The starting design was a 121-residue nanobody directed at the competence protein TfoX from Pararhodobacter marinus.

Target sequence: MASSAETVAFMREQLSGAGMVEAKRMFGEWGLYLDGKFIGVICDDTLYLKDLPGARAAFPEAETAPPYPGAKPALVASPLLDEPERLCRVARAVWDDLPVPRPKTPRKKP

Starting nanobody: QVQLQESGGGLVQPGGSLRLSCAASGRLFRIYPVSWFRQAPGKEREFVAVAEWGFGLRFYADSVQGRFTVSRDDAKNTVYLQMNSLKPEDTAVYYCAIDMVTRSGEFVTYWGQGTQVTVSS

Co-folded model of the target and the binder:
Amino acid sequence: MASSAETVAFMREQLSGAGMVEAKRMFGEWGLYLDGKFIGVICDDTLYLKDLPGARAAFPEAETAPPYPGAKPALVASPLLDEPERLCRVARAVWDDLPVPRPKTPRKKP
Amino acid sequence: QVQLQESGGGLVQPGGSLRLSCAASGRLFRIYPVSWFRQAPGKEREFVAVAEWGFGLRFYADSVQGRFTVSRDDAKNTVYLQMNSLKPEDTAVYYCAIDMVTRSGEFVTYWGQGTQVTVSS
Repeated sequence: MASSAETVAFMREQLSGAGMVEAKRMFGEWGLYLDGKFIGVICDDTLYLKDLPGARAAFPEAETAPPYPGAKPALVASPLLDEPERLCRVARAVWDDLPVPRPKTPRKKP
Repeated sequence: QVQLQESGGGLVQPGGSLRLSCAASGRLFRIYPVSWFRQAPGKEREFVAVAEWGFGLRFYADSVQGRFTVSRDDAKNTVYLQMNSLKPEDTAVYYCAIDMVTRSGEFVTYWGQGTQVTVSS
């Protein structure tokens, strides 16, 4: 069962304190972006965030589970939906641990 | 600016195999899911597969499930599409793509130039 648009909208609302949150449908489920970086997925009405060191430190009691069979275990963040300030801190910690895209090659590029 | 480059296409007989590569500028594949699409003449571009590093996401269109596998080489910043048991209906131009979000919150898809795969006797 895919995640409902209403559930996705609620999760975006609870994350809105972290920055600009956008969601995009990805073959029955949803990919989640914060300030331009892919940070999580929403599968079967469950919010998953990337299991990176900063997020793990901010949410050490998190359960981990693969969002679907064959995926790497991720932080199950749905318990934090009722605690939006903490949810936002964890999401921000994921963002902080992701690299920034390299912007360009050296000067004189046509 | 995002630059994507596909390679590895060619002519192959039915039942054969090919491996496509998608190379990117920067460390984009550490951040974003990478999708493969294909477009046959006279048809709309269709989804083939997606891979994502952080979750180990791999998702395939039904038509290629079990025959195609995505993988990556992080040191080379390259994603691969291994295509086995190729059929004439797999003939298409294959593209890799990344979805990014603008400062205004709009999704923009960046496409490579494409690589031709032809499956014919």

Residues are numbered sequentially along each chain, not by an antibody scheme. All structures and binding effects here are model predictions, and experiments might show something different.

All three CDRs met the target. In CDR1, R27, R30 and I31 lay against target P99, while Y32 hydrogen-bonded to the backbone of target G36. In CDR2, E52 formed a salt bridge with target K50, and F55 sat among strand residues around target F38 and Y48. In CDR3, D99 paired with target K24, and V101 and F107 both touched target Y33. Framework residue F47 reached target F27.

Each mutant carried one edit to the template, meaning the best design at that point, and was compared with it.

## R30->Y

Binder R30, in CDR1, rested on target P99. Compared with the template, R30->Y produced tighter predicted binding, and the edit was carried forward. The tyrosine touched target L98 as well as P99, and nearby binder Y32 gained target K37 and P101, although a few contacts elsewhere dropped away. An aromatic ring probably suited this leucine and proline surface better than a flexible, charged arginine.

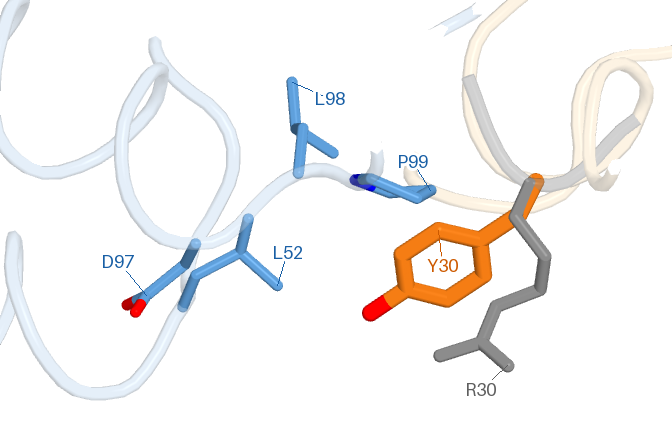
R30->Y beside target L98 and P99, with the old side chain in gray, the new one in orange and target residues in blue. Here and below, any dashes link polar atoms that lie close in one sampled model; the text counts only contacts that most of the models share.

## D99->R

Binder D99, in CDR3, lay against target K24 and formed a salt bridge with it. The D99->R mutant was a weaker predicted hit than the template and was set aside. The arginine still touched K24, but now put positive charge beside positive charge. Trading attraction for repulsion was the likely cost.

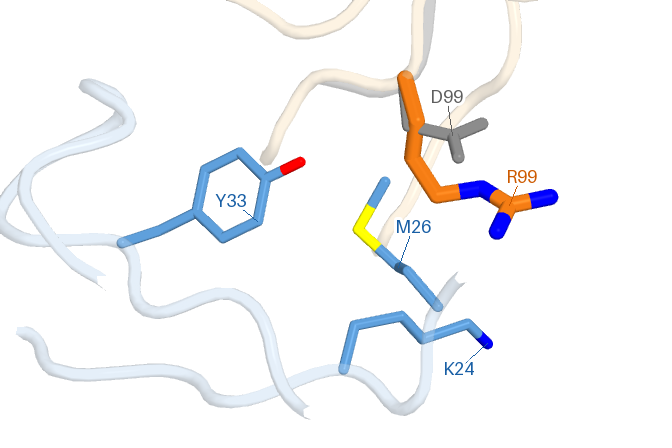
D99->R with target K24, M26 and Y33.

## S104->G

Binder S104, in CDR3, only grazed target M20. S104->G left the predicted interaction essentially alone, and the template stayed. The glycine had no consistent contact with the target, which suggested that the serine side chain had been contributing little.

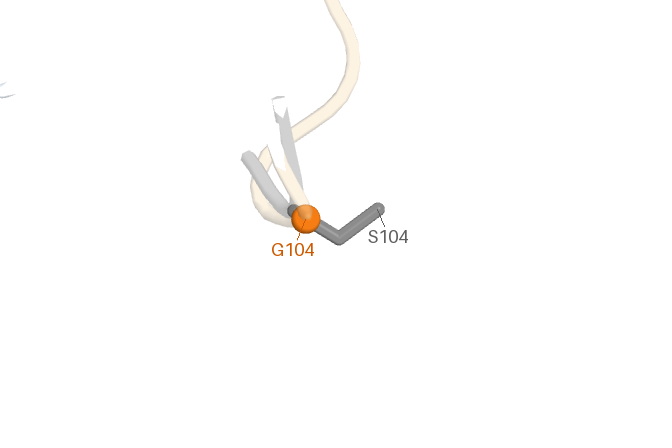
S104->G, with no target residue close enough to draw.

## F107->V

Binder F107, in CDR3, lay across target E22, A23, K24 and Y33. With F107->V, predicted target engagement was greatly reduced relative to the template. The mutant could not be placed on the target with confidence, so it had no contacts to interpret. A short, branched valine presumably could not cover the surface that the ring had spanned.

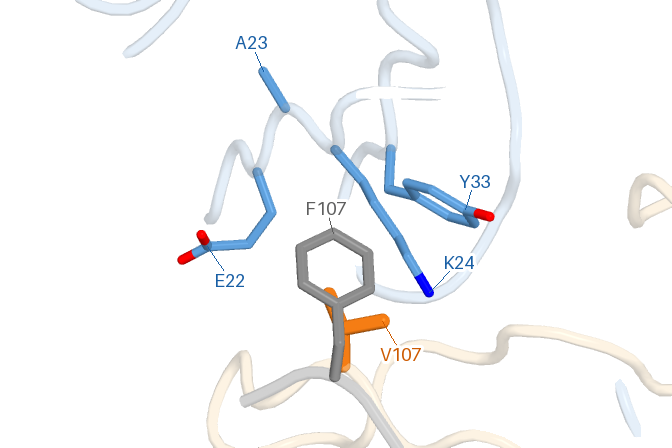
F107->V with target E22, A23, K24 and Y33.

## V101->I

Binder V101, also in CDR3, sat against target Y33. The sequence containing V101->I was predicted to bind far more loosely than the template. The isoleucine kept Y33 and reached target E22, but CDR1 lost contacts, including the hydrogen bond from the backbone of binder I31 to target K50. The site may have been too snug for an extra carbon, forcing the binder to shift.

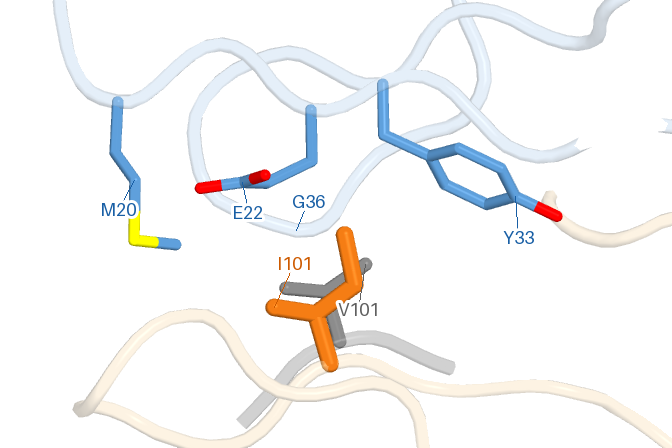
V101->I with target M20, E22, Y33 and G36.

## L57->F

In the template, binder L57 in CDR2 touched target F27 and Y68. L57->F produced roughly equivalent predicted binding and was not adopted. The phenylalanine kept Y68 but lost F27, which binder F47 picked up, while binder F55 gained target I39 and lost Y48. The larger ring seemed to redistribute the packing without adding to it.

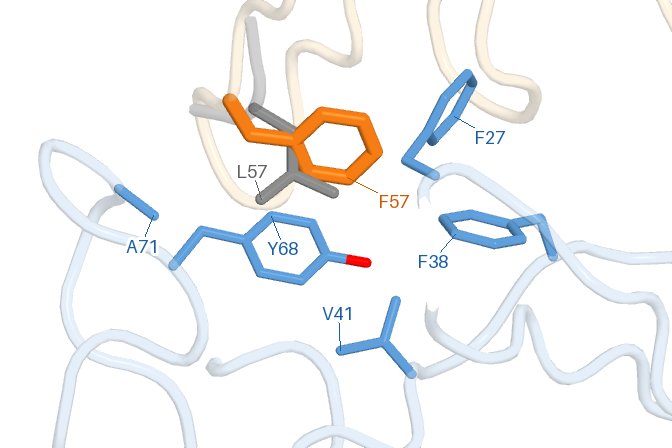
L57->F with target F27, F38, V41 and Y68.

## Y32->F

Binder Y32, in CDR1, touched target Y33, G36, K37 and P101 and hydrogen-bonded to the G36 backbone. The Y32->F mutant came out as a weaker predicted hit than the template. The ring still met target Y33 and P101, but the hydrogen bond and the G36 and K37 contacts were gone. Binder Y30 also left target L98 and P99, and binder I31 lost its backbone bond to target K50. Since only a hydroxyl had been removed, that group probably helped hold CDR1 in place.

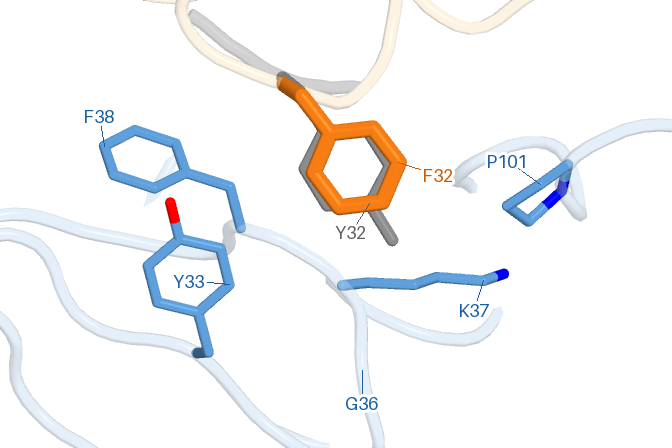
Y32->F with target Y33, G36, K37 and P101.

## L57->I

This edit moved the branch point of binder L57, which touched target F27 and Y68. L57->I strengthened the predicted interaction, and the mutant became the template. The isoleucine kept only Y68, while binder F55 gained target I39 and binder P33 exchanged target F27 for M26. Phenylalanine had made similar contacts here without benefit, so contacts alone did not explain the gain. Branching close to the backbone may have steadied CDR2.

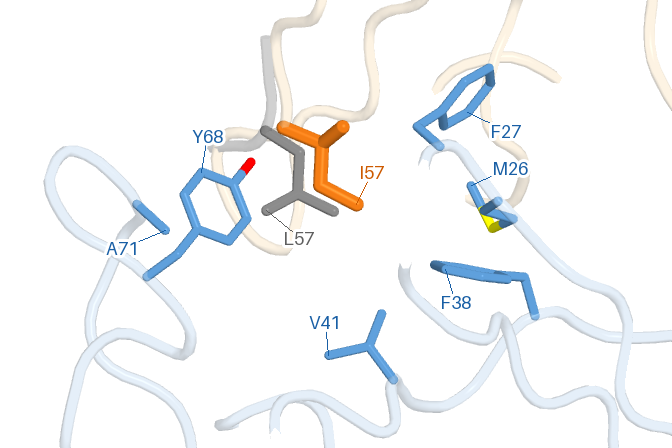
L57->I with target M26, F27, F38 and Y68.

## F107->Y

This edit added a hydroxyl to binder F107, the ring resting on target E22, A23, K24 and Y33. Predicted engagement with F107->Y fell far below that of the template. The tyrosine kept E22, A23 and K24 and hydrogen-bonded to the A23 backbone, but it lost Y33, and CDR1 gave up contacts with target K50, P99 and P101. Accommodating the hydroxyl may have drawn the ring out of position, at a cost the new bond did not repay.

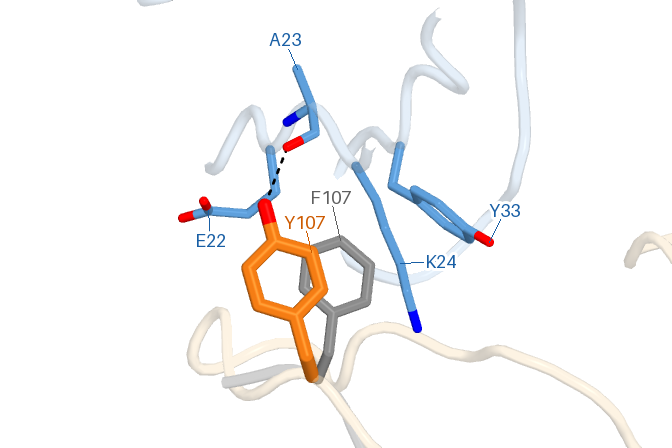
F107->Y with target E22, A23, K24 and Y33.

## F107->L

Here an aliphatic side chain replaced binder F107 on the patch from target E22 to K24 and Y33. The sequence containing F107->L was predicted to bind much more loosely than the template. The leucine touched only K24. A new hydrogen bond from the backbone of binder D99 to target Y33, also seen with tyrosine, did not rescue it. Hydrophobicity was apparently insufficient without the reach and flat face of the ring.

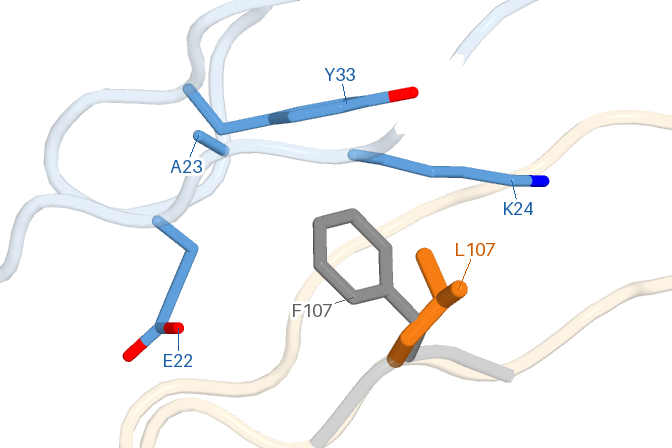
F107->L with target E22, A23, K24 and Y33.

## E52->Y

Binder E52, in CDR2, lay against target F38 and formed a salt bridge with target K50. Compared with the template, E52->Y produced far looser predicted binding. The tyrosine touched target M26, F38 and V41, but the salt bridge was gone. Binder W53 also lost its backbone bond to target K72, and binder F55 lost target I39 and Y48. The edit probably both removed a useful charge and crowded neighboring CDR2 residues.

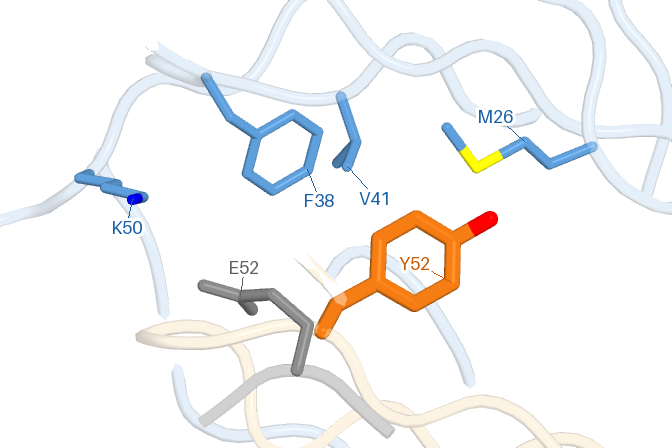
E52->Y with target M26, F38, V41 and K50.

## S104->G with I57 in place

Binder S104 still only brushed target M20 in the template that now carried I57. The S104->G mutant was a comparable predicted hit and was not adopted. This time the glycine remained in marginal contact with M20, and nothing else changed at the interface. The side chain again appeared dispensable.

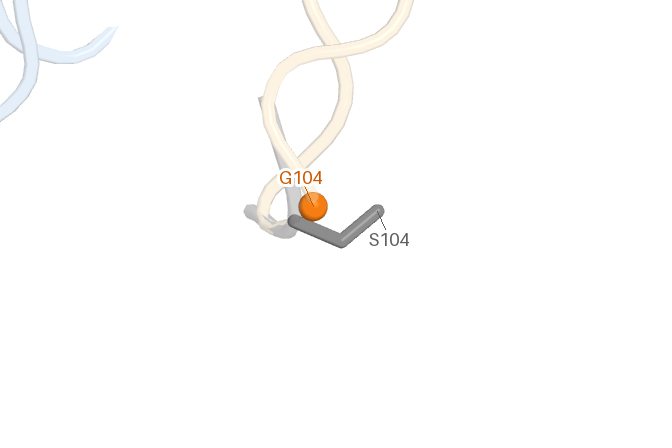
S104->G in the I57 template, with no target residue near enough to show.

## F55->S

Binder F55, in CDR2, nestled among target F38, I39, G40, V41, Y48, L49, K50 and A74, with a backbone-to-backbone hydrogen bond to target K72. F55->S greatly weakened the predicted interaction, and no reliable bound arrangement emerged. A small, polar serine would leave this largely hydrophobic pocket unfilled, so the ring was probably a principal anchor.

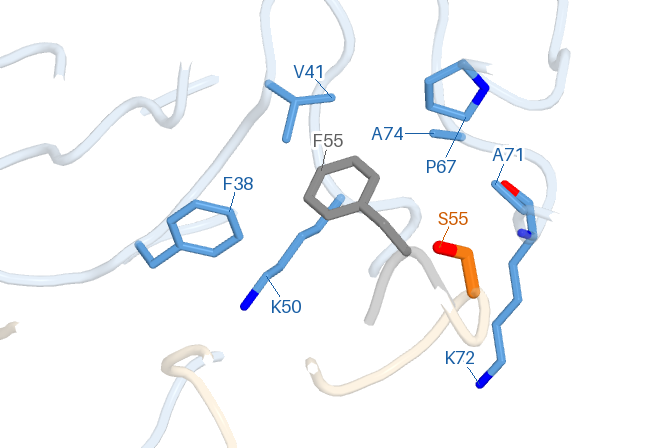
F55->S overlaid on the template's pose, with target F38, V41, K50, K72 and A74.

## G105->N

Binder G105, in CDR3, made only glancing contact with target M20 and E22. With G105->N, predicted engagement was sharply reduced relative to the template. The asparagine lay against both residues and hydrogen-bonded to E22, while binder M100 lost target P101. These contacts did not account for so large a drop. The loop may have needed a backbone shape that glycine adopts easily, or had little room for a side chain.

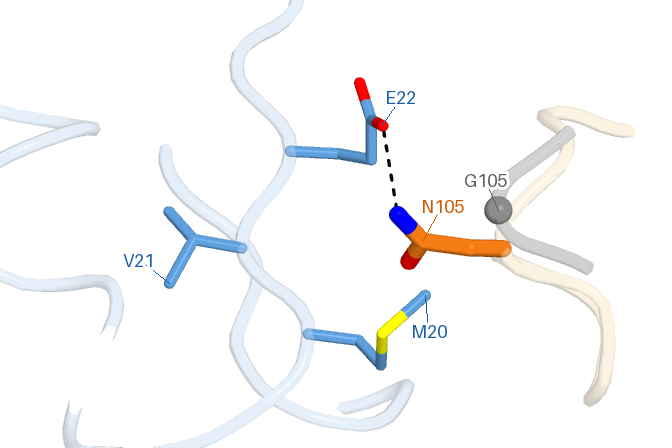
G105->N with target M20, V21 and E22.

## G54->D

Binder G54, beside F55 in CDR2, made only faint contact with target K72. The sequence containing G54->D was predicted to bind more tightly and became the template. The aspartate lay against target K50 and formed a salt bridge with it, while binder M100 lost target P101. The gain most likely came from giving that lysine another acidic partner alongside binder E52.

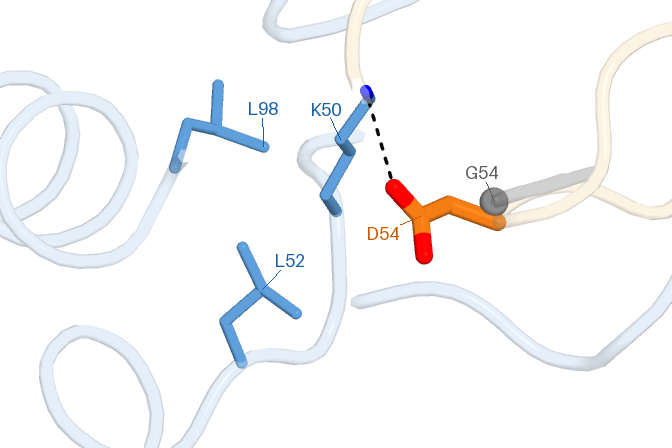
G54->D with target K50, L52 and L98.

## V101->L

Binder V101 still rested on target Y33 in the new template. V101->L produced looser predicted binding and was set aside. Like isoleucine, the leucine kept Y33 and reached target E22, though without changing contacts elsewhere. Both larger residues had fared worse than valine, which suggested limited space or a penalty for pressing hydrocarbon against the glutamate.

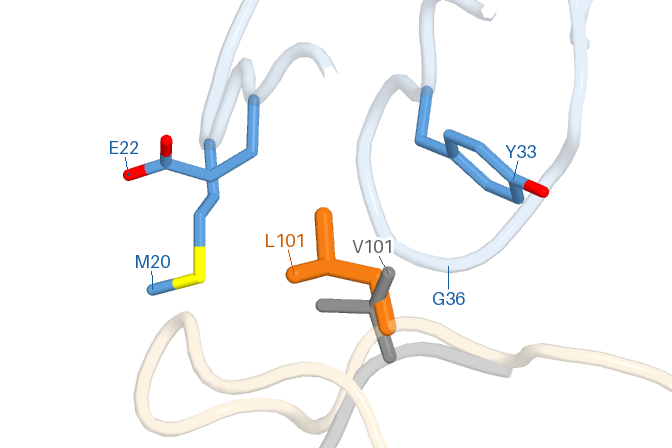
V101->L with target M20, E22, Y33 and G36.

## S104->W

This edit put a bulky ring system in place of binder S104, which skimmed target M20. The S104->W mutant was a predicted hit comparable to the template, which stayed. Even tryptophan scarcely reached M20. With both glycine and tryptophan tolerated, this position probably faced solvent.

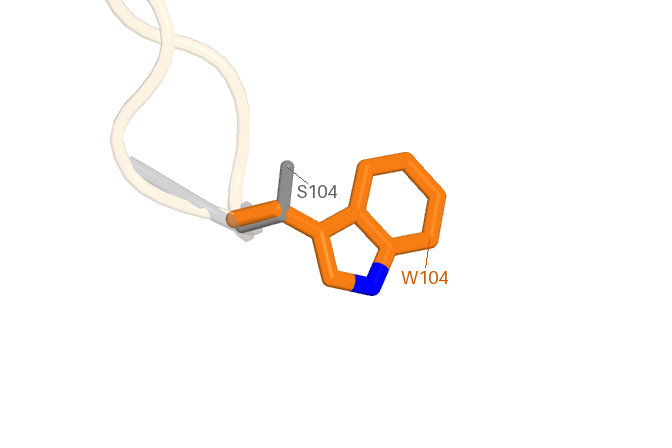
S104->W, with no target residue within drawing range.

## F107->A

This edit cut binder F107, which covered target E22, A23, K24 and Y33, down to a methyl group. F107->A severely weakened the predicted interaction. The alanine touched only K24. The backbones of binder D99 and V108 found hydrogen bonds to target Y33 and K24 respectively, but CDR1 lost contacts with target K37, K50 and P99. As with the other replacements, the likely problem was that the new residue could not reproduce the fit of phenylalanine.

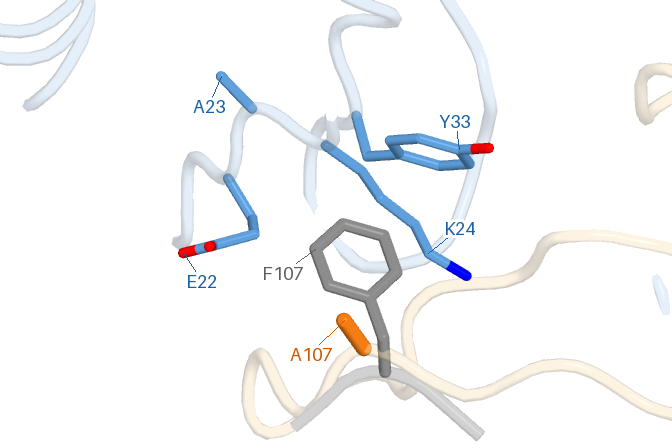
F107->A with target E22, A23, K24 and Y33.

## G26->D

Binder G26, in CDR1, lay just within reach of target R102. Predicted engagement with G26->D was comparable to that of the template, so the edit was not kept. The aspartate touched target P101 but formed no salt bridge with R102. An acid that was merely near a basic residue seemed to offer little at this edge of the interface.

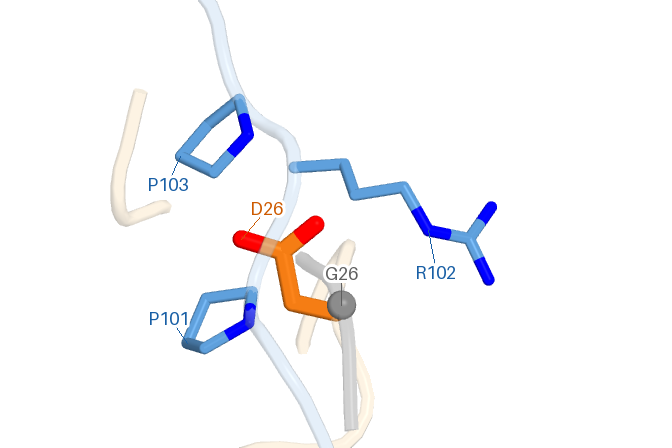
G26->D with target P101, R102 and P103.

## The resulting design

The best design combined R30->Y, L57->I and G54->D. It was predicted to bind far better than the starting nanobody, with a confidently modelled interface.

Final sequence: QVQLQESGGGLVQPGGSLRLSCAASGRLFYIYPVSWFRQAPGKEREFVAVAEWDFGIRFYADSVQGRFTVSRDDAKNTVYLQMNSLKPEDTAVYYCAIDMVTRSGEFVTYWGQGTQVTVSS

Binder E52 and D54 both formed salt bridges with target K50, and binder I57 rested on target Y68. Two earlier contacts were less certain in this model: binder Y30 was no longer among the steady contacts, and binder D99 touched target K24 without a clear salt bridge.

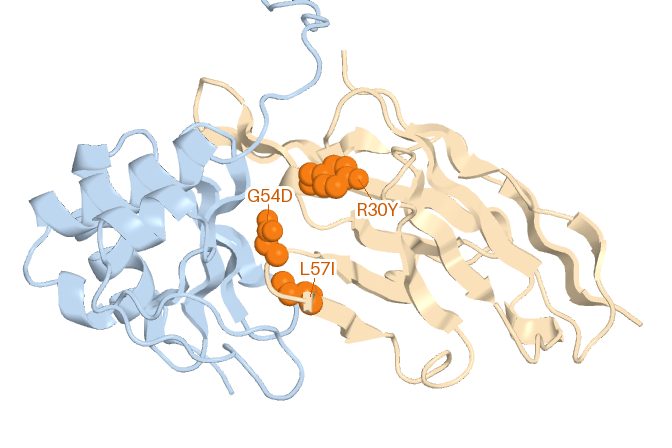
The final complex, with the target in pale blue, the binder in pale orange and the side chains that differ from the start as orange spheres.

## What the target wanted

The predictions favored two phenylalanine anchors: binder F55 in the pocket around target F38, V41 and Y48, and binder F107 across target E22, A23, K24 and Y33. Serine at 55 and every replacement tried at 107, even tyrosine, were predicted to be very costly.

They also favored acids at binder positions 52 and 54 facing target K50, and aspartate over arginine at 99 beside target K24. In CDR1 they preferred tyrosine at 32, with its hydroxyl available to the backbone of target G36, and tyrosine over arginine at 30. Isoleucine was the best residue tried at 57, against target Y68. Binder position 104 was tolerant, and aspartate at 26 made little difference.

The changes to avoid were shrinking either anchor, putting positive charge beside target K24, trading binder E52 for an aromatic, and enlarging binder V101 or G105. Several mutants gained contacts or hydrogen bonds and still lost predicted affinity, so the models favored additions that left the existing anchors and charge pairs in place.